The target is an ASCH domain-containing protein from Rhodobacterales. Its binding site is mostly helical and mixes hydrophobic and charged side chains, with an acidic loop alongside. The binder is a nanobody, numbered sequentially along its chain rather than by an antibody scheme. All structures and mutational effects described here come from computation, not from experiment.

Target sequence: MAELKDVQARYPGAETFSFGDTPALIADLTALVRSGAKRATCTARVEVEAGQEQMPVIGRRDIALDADGRPALVIETKELVETTWADMPAHMALAEGEDDTLESWKAGHRRYYERKGIFSEDMVLIWERFEVVEEF

Starting nanobody: EVQLVESGGGLVQAGGSLGLSCSASGLTGGRYSSGWYRQAPGKQREFVARILWNGITDYADTVKGRFTISRDNAKNTVYLQMNSLKPEDTAVYYCSSRRRYGPEYWGQGTLVTVSS

The two are predicted to dock like this:
Amino acid sequence: MAELKDVQARYPGAETFSFGDTPALIADLTALVRSGAKRATCTARVEVEAGQEQMPVIGRRDIALDADGRPALVIETKELVETTWADMPAHMALAEGEDDTLESWKAGHRRYYERKGIFSEDMVLIWERFEVVEEF
Amino acid sequence: EVQLVESGGGLVQAGGSLGLSCSASGLTGGRYSSGWYRQAPGKQREFVARILWNGITDYADTVKGRFTISRDNAKNTVYLQMNSLKPEDTAVYYCSSRRRYGPEYWGQGTLVTVSS
Repeated sequence: MAELKDVQARYPGAETFSFGDTPALIADLTALVRSGAKRATCTARVEVEAGQEQMPVIGRRDIALDADGRPALVIETKELVETTWADMPAHMALAEGEDDTLESWKAGHRRYYERKGIFSEDMVLIWERFEVVEEF
Repeated sequence: EVQLVESGGGLVQAGGSLGLSCSASGLTGGRYSSGWYRQAPGKQREFVARILWNGITDYADTVKGRFTISRDNAKNTVYLQMNSLKPEDTAVYYCSSRRRYGPEYWGQGTLVTVSS
């Protein structure tokens, strides 16, 4: 069983984060990453500016926490693309592994950001592609 | 209103098999993730298995290779096939279902007792 401080010692400079914002969503999205289906994610620029999320950095290895706050995965950011919810390219949306159409991606992410109170059609999203470095 | 009802619990000898069902009503439309959890007396509820909206499955290490989760979308029913049962599998088993980005619903549970 991996302890966070031991993982942080192996990956100096790593930030911690979770895929999603509620325990149920974190569990589901983490399972998608473990399965290989999910290799991209988005971060809203307004959340980075508010200090609620970290800006991803190409080449940095970061620690994804599971629903219980324990290390689940270490990922390495490989690619960053800035876009908006309205202009999200289909291939980037599908790389997130959560949806089989762009329309489904847009509907789901609109619900997510509306629930958080930050949705707008032109909201800026930082899309990242990543690889899995270690699983726990 | 959403209702989940587990069935199939009972008494079984160690080494035996048992199939659980979770019937859902009120989960019309959309894509849902479903799962099984269990709680033994005096213990915290623990994850057993889940099946995501796209069919991907995930299992707790303690049940991997012995338990199988499946879903029949036409019947709105989720199943847990439990093989090679051990006394340590004795618990109340709960099903859950949730729409992605939506609330989580729980059944009332079904008791599984594995005798040695």

At the outset, binder Ser33, Arg50, Leu52, Trp53 and Arg98 gather around target Asp28. Binder Arg31 and Arg100 reach the acidic loop, while Tyr101 lies against target Leu25, Gly108 and Tyr112. All mutations are in the binder, and each round is compared with the best design so far.

## Round 1: S33Q and L52F

Together, S33Q and L52F are predicted to destabilize the complex. Originally, binder Ser33 hydrogen-bonds to target Asp28, and Leu52 rests against target Asp28 and Leu32. Both replacements are larger and may crowd this patch, but the variant has no reliable pose to show it. The starting design is kept.

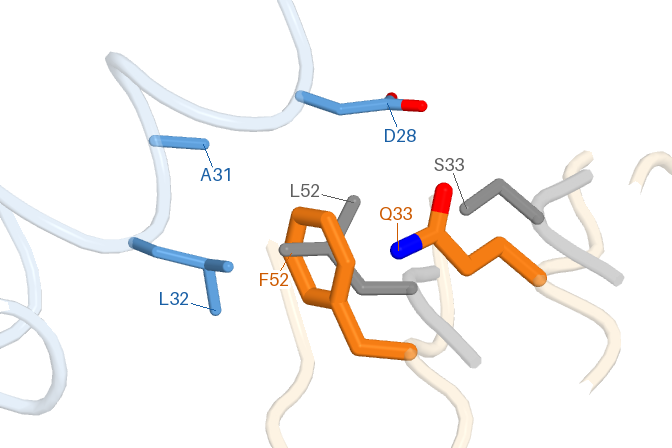
L52F and S33Q near target Asp28, Ala31 and Leu32, with old side chains gray, new ones orange and target residues blue. Throughout, dashed lines are the polar contacts of just the one model drawn; only those that persist from model to model count as bonds in the text.

## Round 2: L52W

L52W alone is predicted to destabilize the complex and is discarded. The model cannot place this variant with confidence. Plausibly, an indole ring is too bulky for the space that the CDR2 leucine fills against target Asp28 and Leu32.

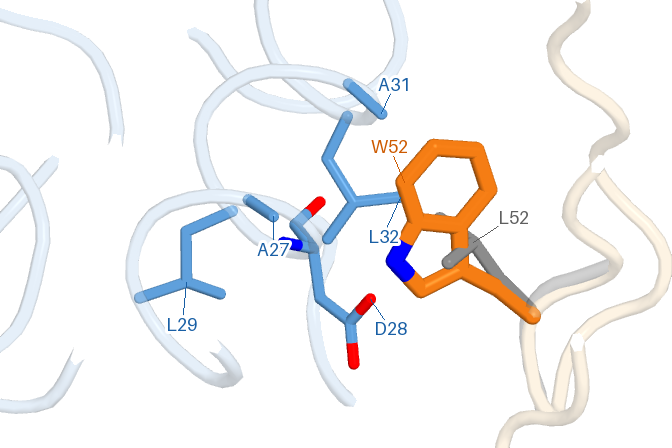
L52W, laid onto the earlier design's pose, near target Asp28, Ala31 and Leu32.

## Round 3: R100L

R100L, in CDR3, is predicted to stabilize the complex greatly. The arginine forms salt bridges with target Glu98 and Asp99. Leucine gives these up, instead nestling against target Leu25, Leu29 and Glu98 while its backbone hydrogen-bonds to target Arg111. Burying nonpolar surface may be worth more here than ion pairs, which must compete with water. This becomes the best design so far.

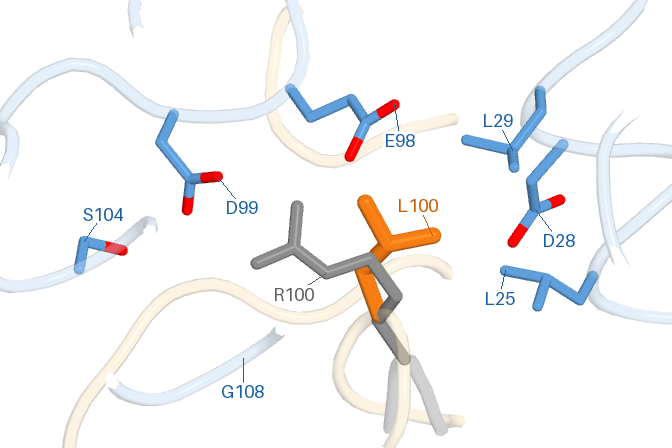
R100L with target Leu25, Leu29, Glu98 and Asp99.

## Round 4: W53S and Y101L

A large destabilization is predicted for W53S with Y101L, and neither is kept. Binder Trp53 lies against target Glu98. Tyr101 hydrogen-bonds to that glutamate and spans target Leu25, Gly108, His109 and Tyr112. The smaller replacements yield no dependable pose, suggesting that at least one of these rings anchors the interface.

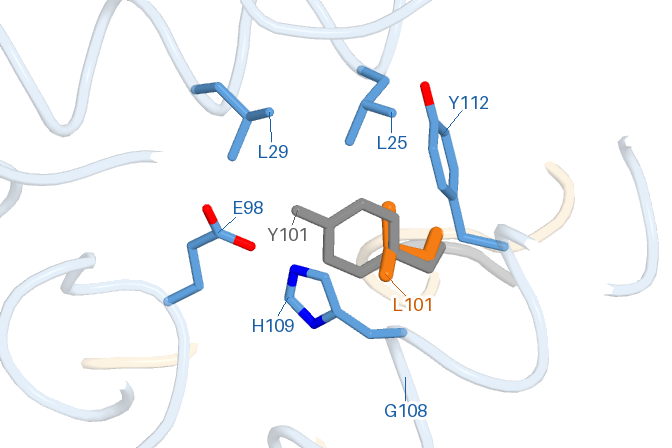
Y101L among target Leu25, Glu98, Gly108, His109 and Tyr112.

## Round 5: Y32W

Y32W is predicted to leave stability essentially unchanged. Neither ring at this CDR1 position makes a lasting contact with the target, consistent with the lack of effect. Tyrosine stays.

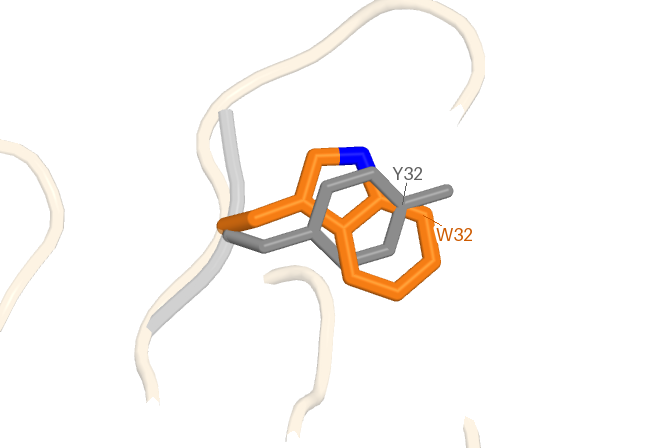
Y32W, with no target residue close enough to be drawn.

## Round 6: S33F and R50G

Combining S33F with R50G is predicted to destabilize the complex severely. In the best design so far, binder Ser33 and Arg50 only graze target Asp28, so their direct contacts hardly explain the size of the effect, and the variant's pose is uncertain. Added bulk or lost positive charge could be responsible. Both mutations are dropped.

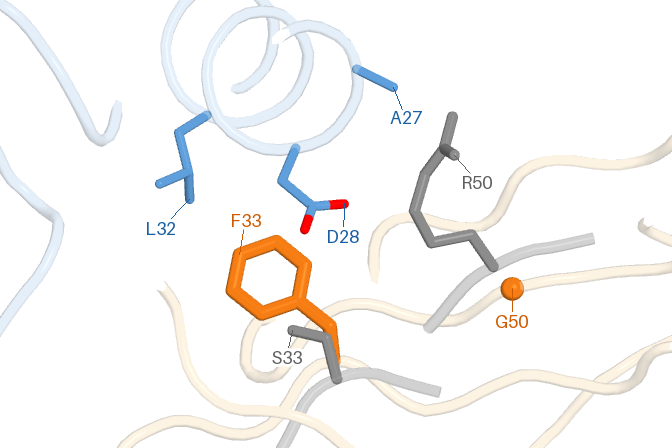
S33F and R50G near target Ala27, Asp28 and Leu32.

## Round 7: R99G and L100R

R99G and L100R are jointly predicted to destabilize the complex. Glycine removes a possible repulsion between binder Arg99 and target Arg111 but makes no steady contact itself. Binder Arg100 pairs with target Asp99 and loses the leucine's contacts with target Leu25 and Leu29. That trade, or a more flexible CDR3, may account for the result. The round 3 design stands.

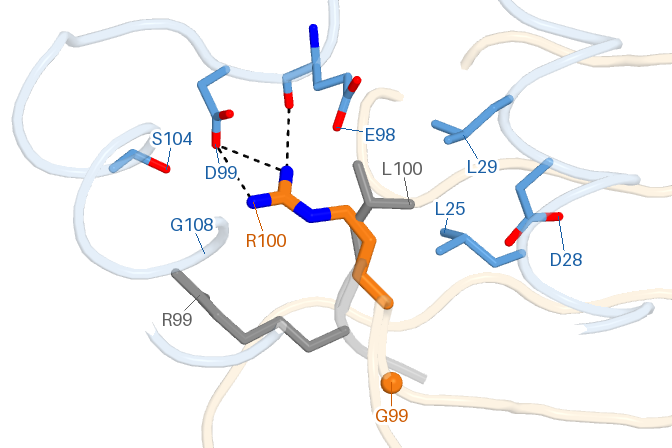
L100R and R99G with target Leu25, Leu29, Glu98 and Asp99.

## Round 8: R31I and L100R

With R31I and L100R, the prediction is a more stable complex. Isoleucine gives up the salt bridge from binder Arg31 to target Asp100 and finds no steady partner. Binder Arg100 exchanges hydrophobic contacts for salt bridges to target Glu98 and Asp99, and binder Tyr32 gains a hydrogen bond to the Glu98 backbone.

This variant differs from the start only by R31I, which points to that mutation as the source of the gain, perhaps through a repositioned CDR1. It is now the best design so far.

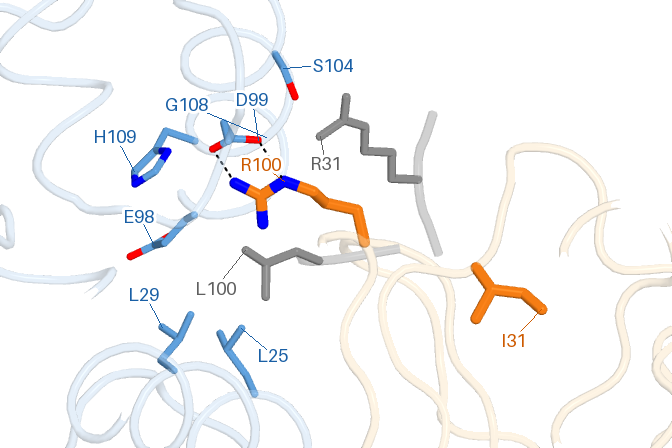
L100R and R31I with target Leu25, Leu29, Glu98 and Asp99.

## Round 9: I56V

I56V is predicted to stabilize the complex and is carried forward. The CDR2 isoleucine touches only target Ser35, whereas valine also meets Ala31 and Leu32. The shorter side chain may let the loop settle closer to the helix.

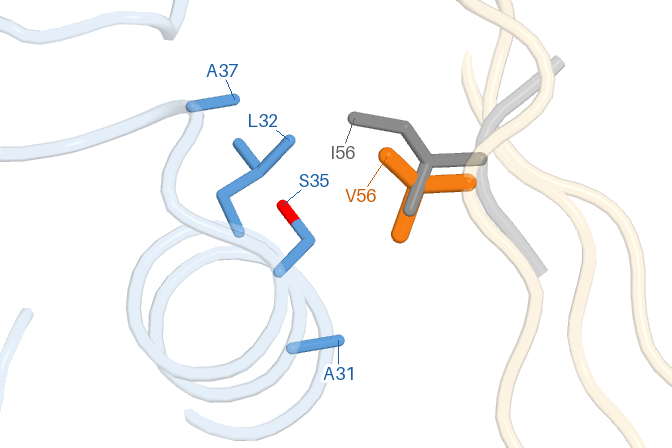
I56V beside target Ala31, Leu32 and Ser35.

## Round 10: D58I and R98M

The pair D58I and R98M brings a predicted stabilization. Binder Asp58 touches target Ala31, and isoleucine extends that contact to Ala27. Met98 gives up the arginine's salt bridge with target Asp28 and leans on Ala24. Nonpolar side chains probably suit this alanine-rich surface, although the individual contributions cannot be separated. Both are retained.

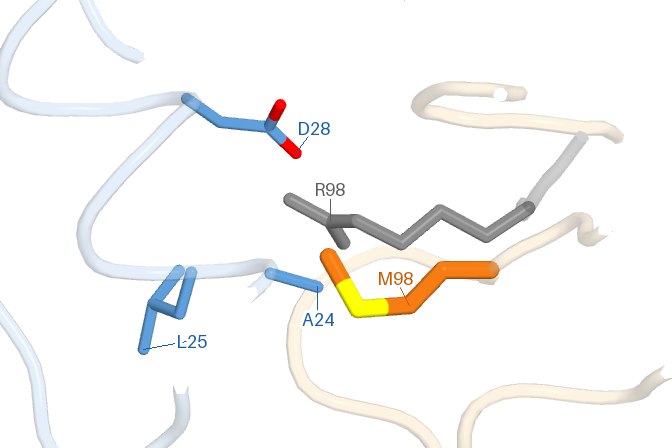
R98M near target Ala24, Leu25 and Asp28.

## Round 11: S33R and G102A

S33R together with G102A is predicted to destabilize the complex strongly. Binder Arg33 replaces the serine's hydrogen bond to target Asp28 with a salt bridge, and Ala102 presses on target Arg111, which glycine only brushes. However, binder Tyr32 and Tyr101 lose their hydrogen bonds to target Glu98. The extra volume may displace neighboring residues, so a new salt bridge is no guarantee of improvement. Neither mutation is kept.

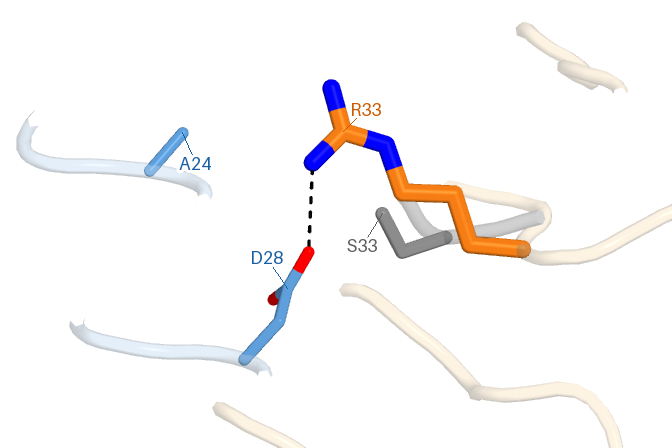
S33R near target Ala24 and Asp28.

## Round 12: R50L

Destabilization is predicted for R50L. Binder Arg50 now lies along target Ala24 and forms a salt bridge with Asp28, while leucine holds on to neither. Nearby, binder Val56 and Ile58 lose alanine contacts. The arginine seems to supply both reach and complementary charge, and it stays.

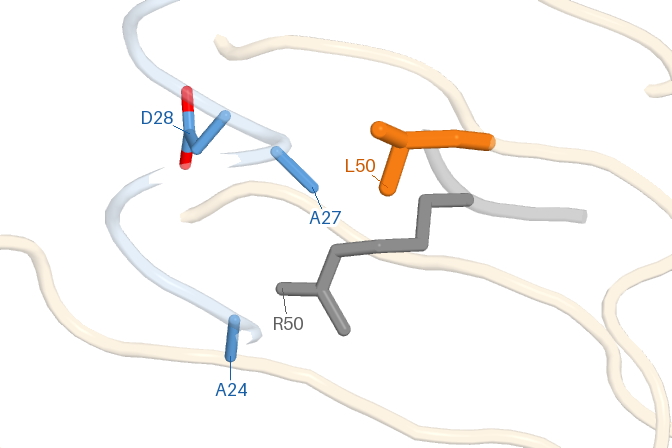
R50L near target Ala24, Ala27 and Asp28.

## Round 13: L52I

L52I is predicted to be about neutral for stability. Isoleucine covers target Asp28 and Leu32 just as leucine does. Set beside round 2, this suggests that size matters more here than branching. Leucine is retained.

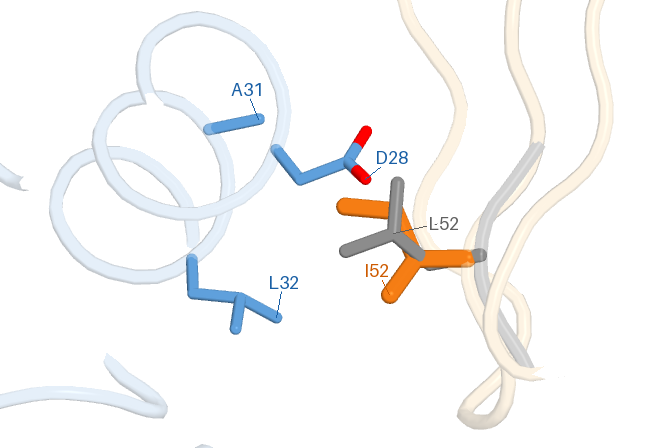
L52I against target Asp28, Ala31 and Leu32.

## Round 14: Y32F and R50L

Y32F with R50L is predicted to destabilize the complex markedly. The salt bridge from binder Arg50 to target Asp28 disappears, as does the hydrogen bond from binder Tyr32 to the target Glu98 backbone. R50L alone also loses both, so these losses do not explain the larger penalty. The round 10 design remains the best so far.

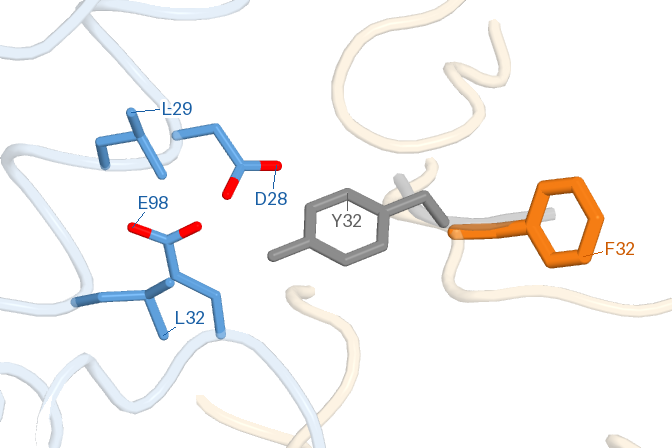
Y32F near target Asp28, Leu29, Leu32 and Glu98.

## Round 15: Y32W and R100L

Y32W and R100L together are predicted to stabilize the complex, and both are adopted. Binder Trp32 loses the tyrosine's hydrogen bond and has no persistent target contact. Leu100 gives up the salt bridges to the acidic loop, rests on target Glu98 and keeps the backbone hydrogen bond to target Arg111. Binder Arg99 also comes to lie against Arg111. Rounds 3 and 5 hint that the leucine matters more, though in a different background.

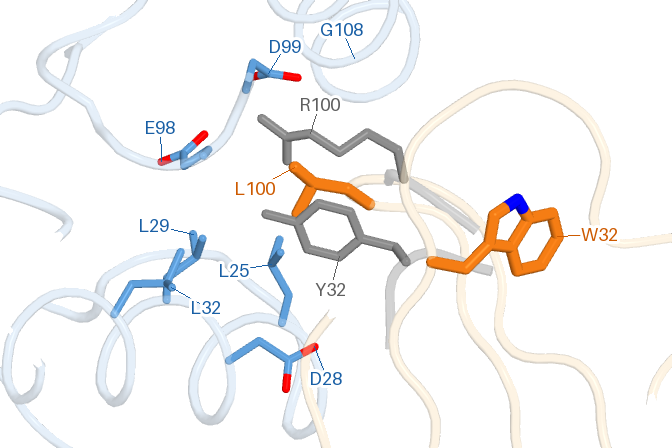
R100L and Y32W with target Leu25, Leu29, Glu98 and Asp99.

## Round 16: L100R

On its own, L100R is predicted to destabilize the complex. Arginine restores the salt bridges to target Glu98 and Asp99, while binder Arg99 loses its packing against target Arg111. As in round 3, leucine is preferred when nothing else changes, possibly because burying a charge costs more than these ion pairs repay. Leu100 stays.

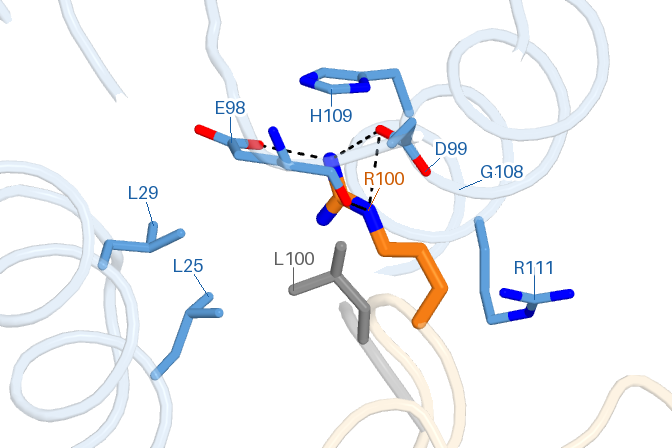
L100R with target Glu98, Asp99 and Arg111.

## Round 17: R50E

R50E carries a large predicted destabilization and is rejected. It replaces the salt bridge to target Asp28 with a nearby negative charge, and binder Ser33 loses its hydrogen bond to the same aspartate. Repulsion plausibly explains why glutamate fares worse than leucine does in round 12.

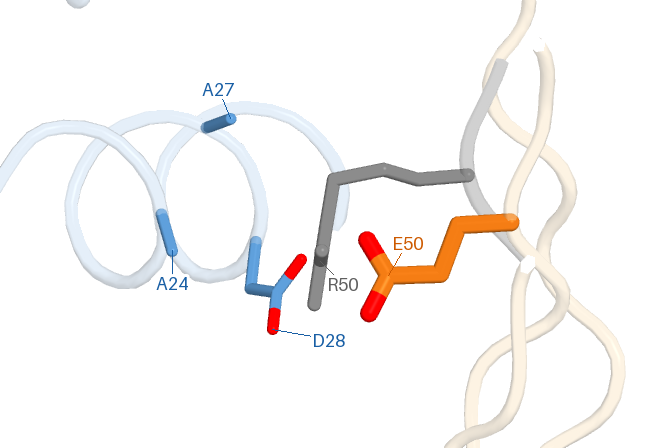
R50E near target Ala24, Ala27 and Asp28.

## The resulting design

The best design overall comes from round 15 and carries R31I, Y32W, I56V, D58I, R98M and R100L. It is predicted to form a much more stable complex than the starting nanobody, with a confidently modelled interface.

Final nanobody: EVQLVESGGGLVQAGGSLGLSCSASGLTGGIWSSGWYRQAPGKQREFVARILWNGVTIYADTVKGRFTISRDNAKNTVYLQMNSLKPEDTAVYYCSSMRLYGPEYWGQGTLVTVSS

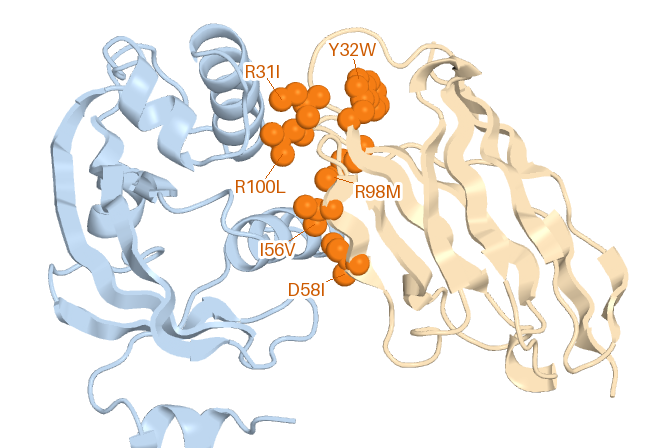
The final complex, with the target pale blue, the binder pale orange and the side chains that differ from the start as orange spheres.

The predictions favor a largely nonpolar binding face with a few well-placed polar groups. Target Asp28 is best served by arginine at binder position 50 and a small hydrogen-bonding serine at 33. Around it, the helix suits aliphatic side chains: leucine or isoleucine at binder 52, valine at 56 and, tested only as a pair, isoleucine at 58 and methionine at 98.

Binder Trp53 and Tyr101 both pack against and hydrogen-bond to target Glu98, with the tyrosine also reaching across the neighboring helices. Despite the acidic loop nearby, isoleucine at binder 31 and leucine at 100 are favored over arginine.

The predictions argue against removing or reversing the charge at binder 50, placing a large aromatic ring at 52, and shrinking 53 and 101 together. Bulk at 33 is also suspect, although it is only tested alongside other mutations.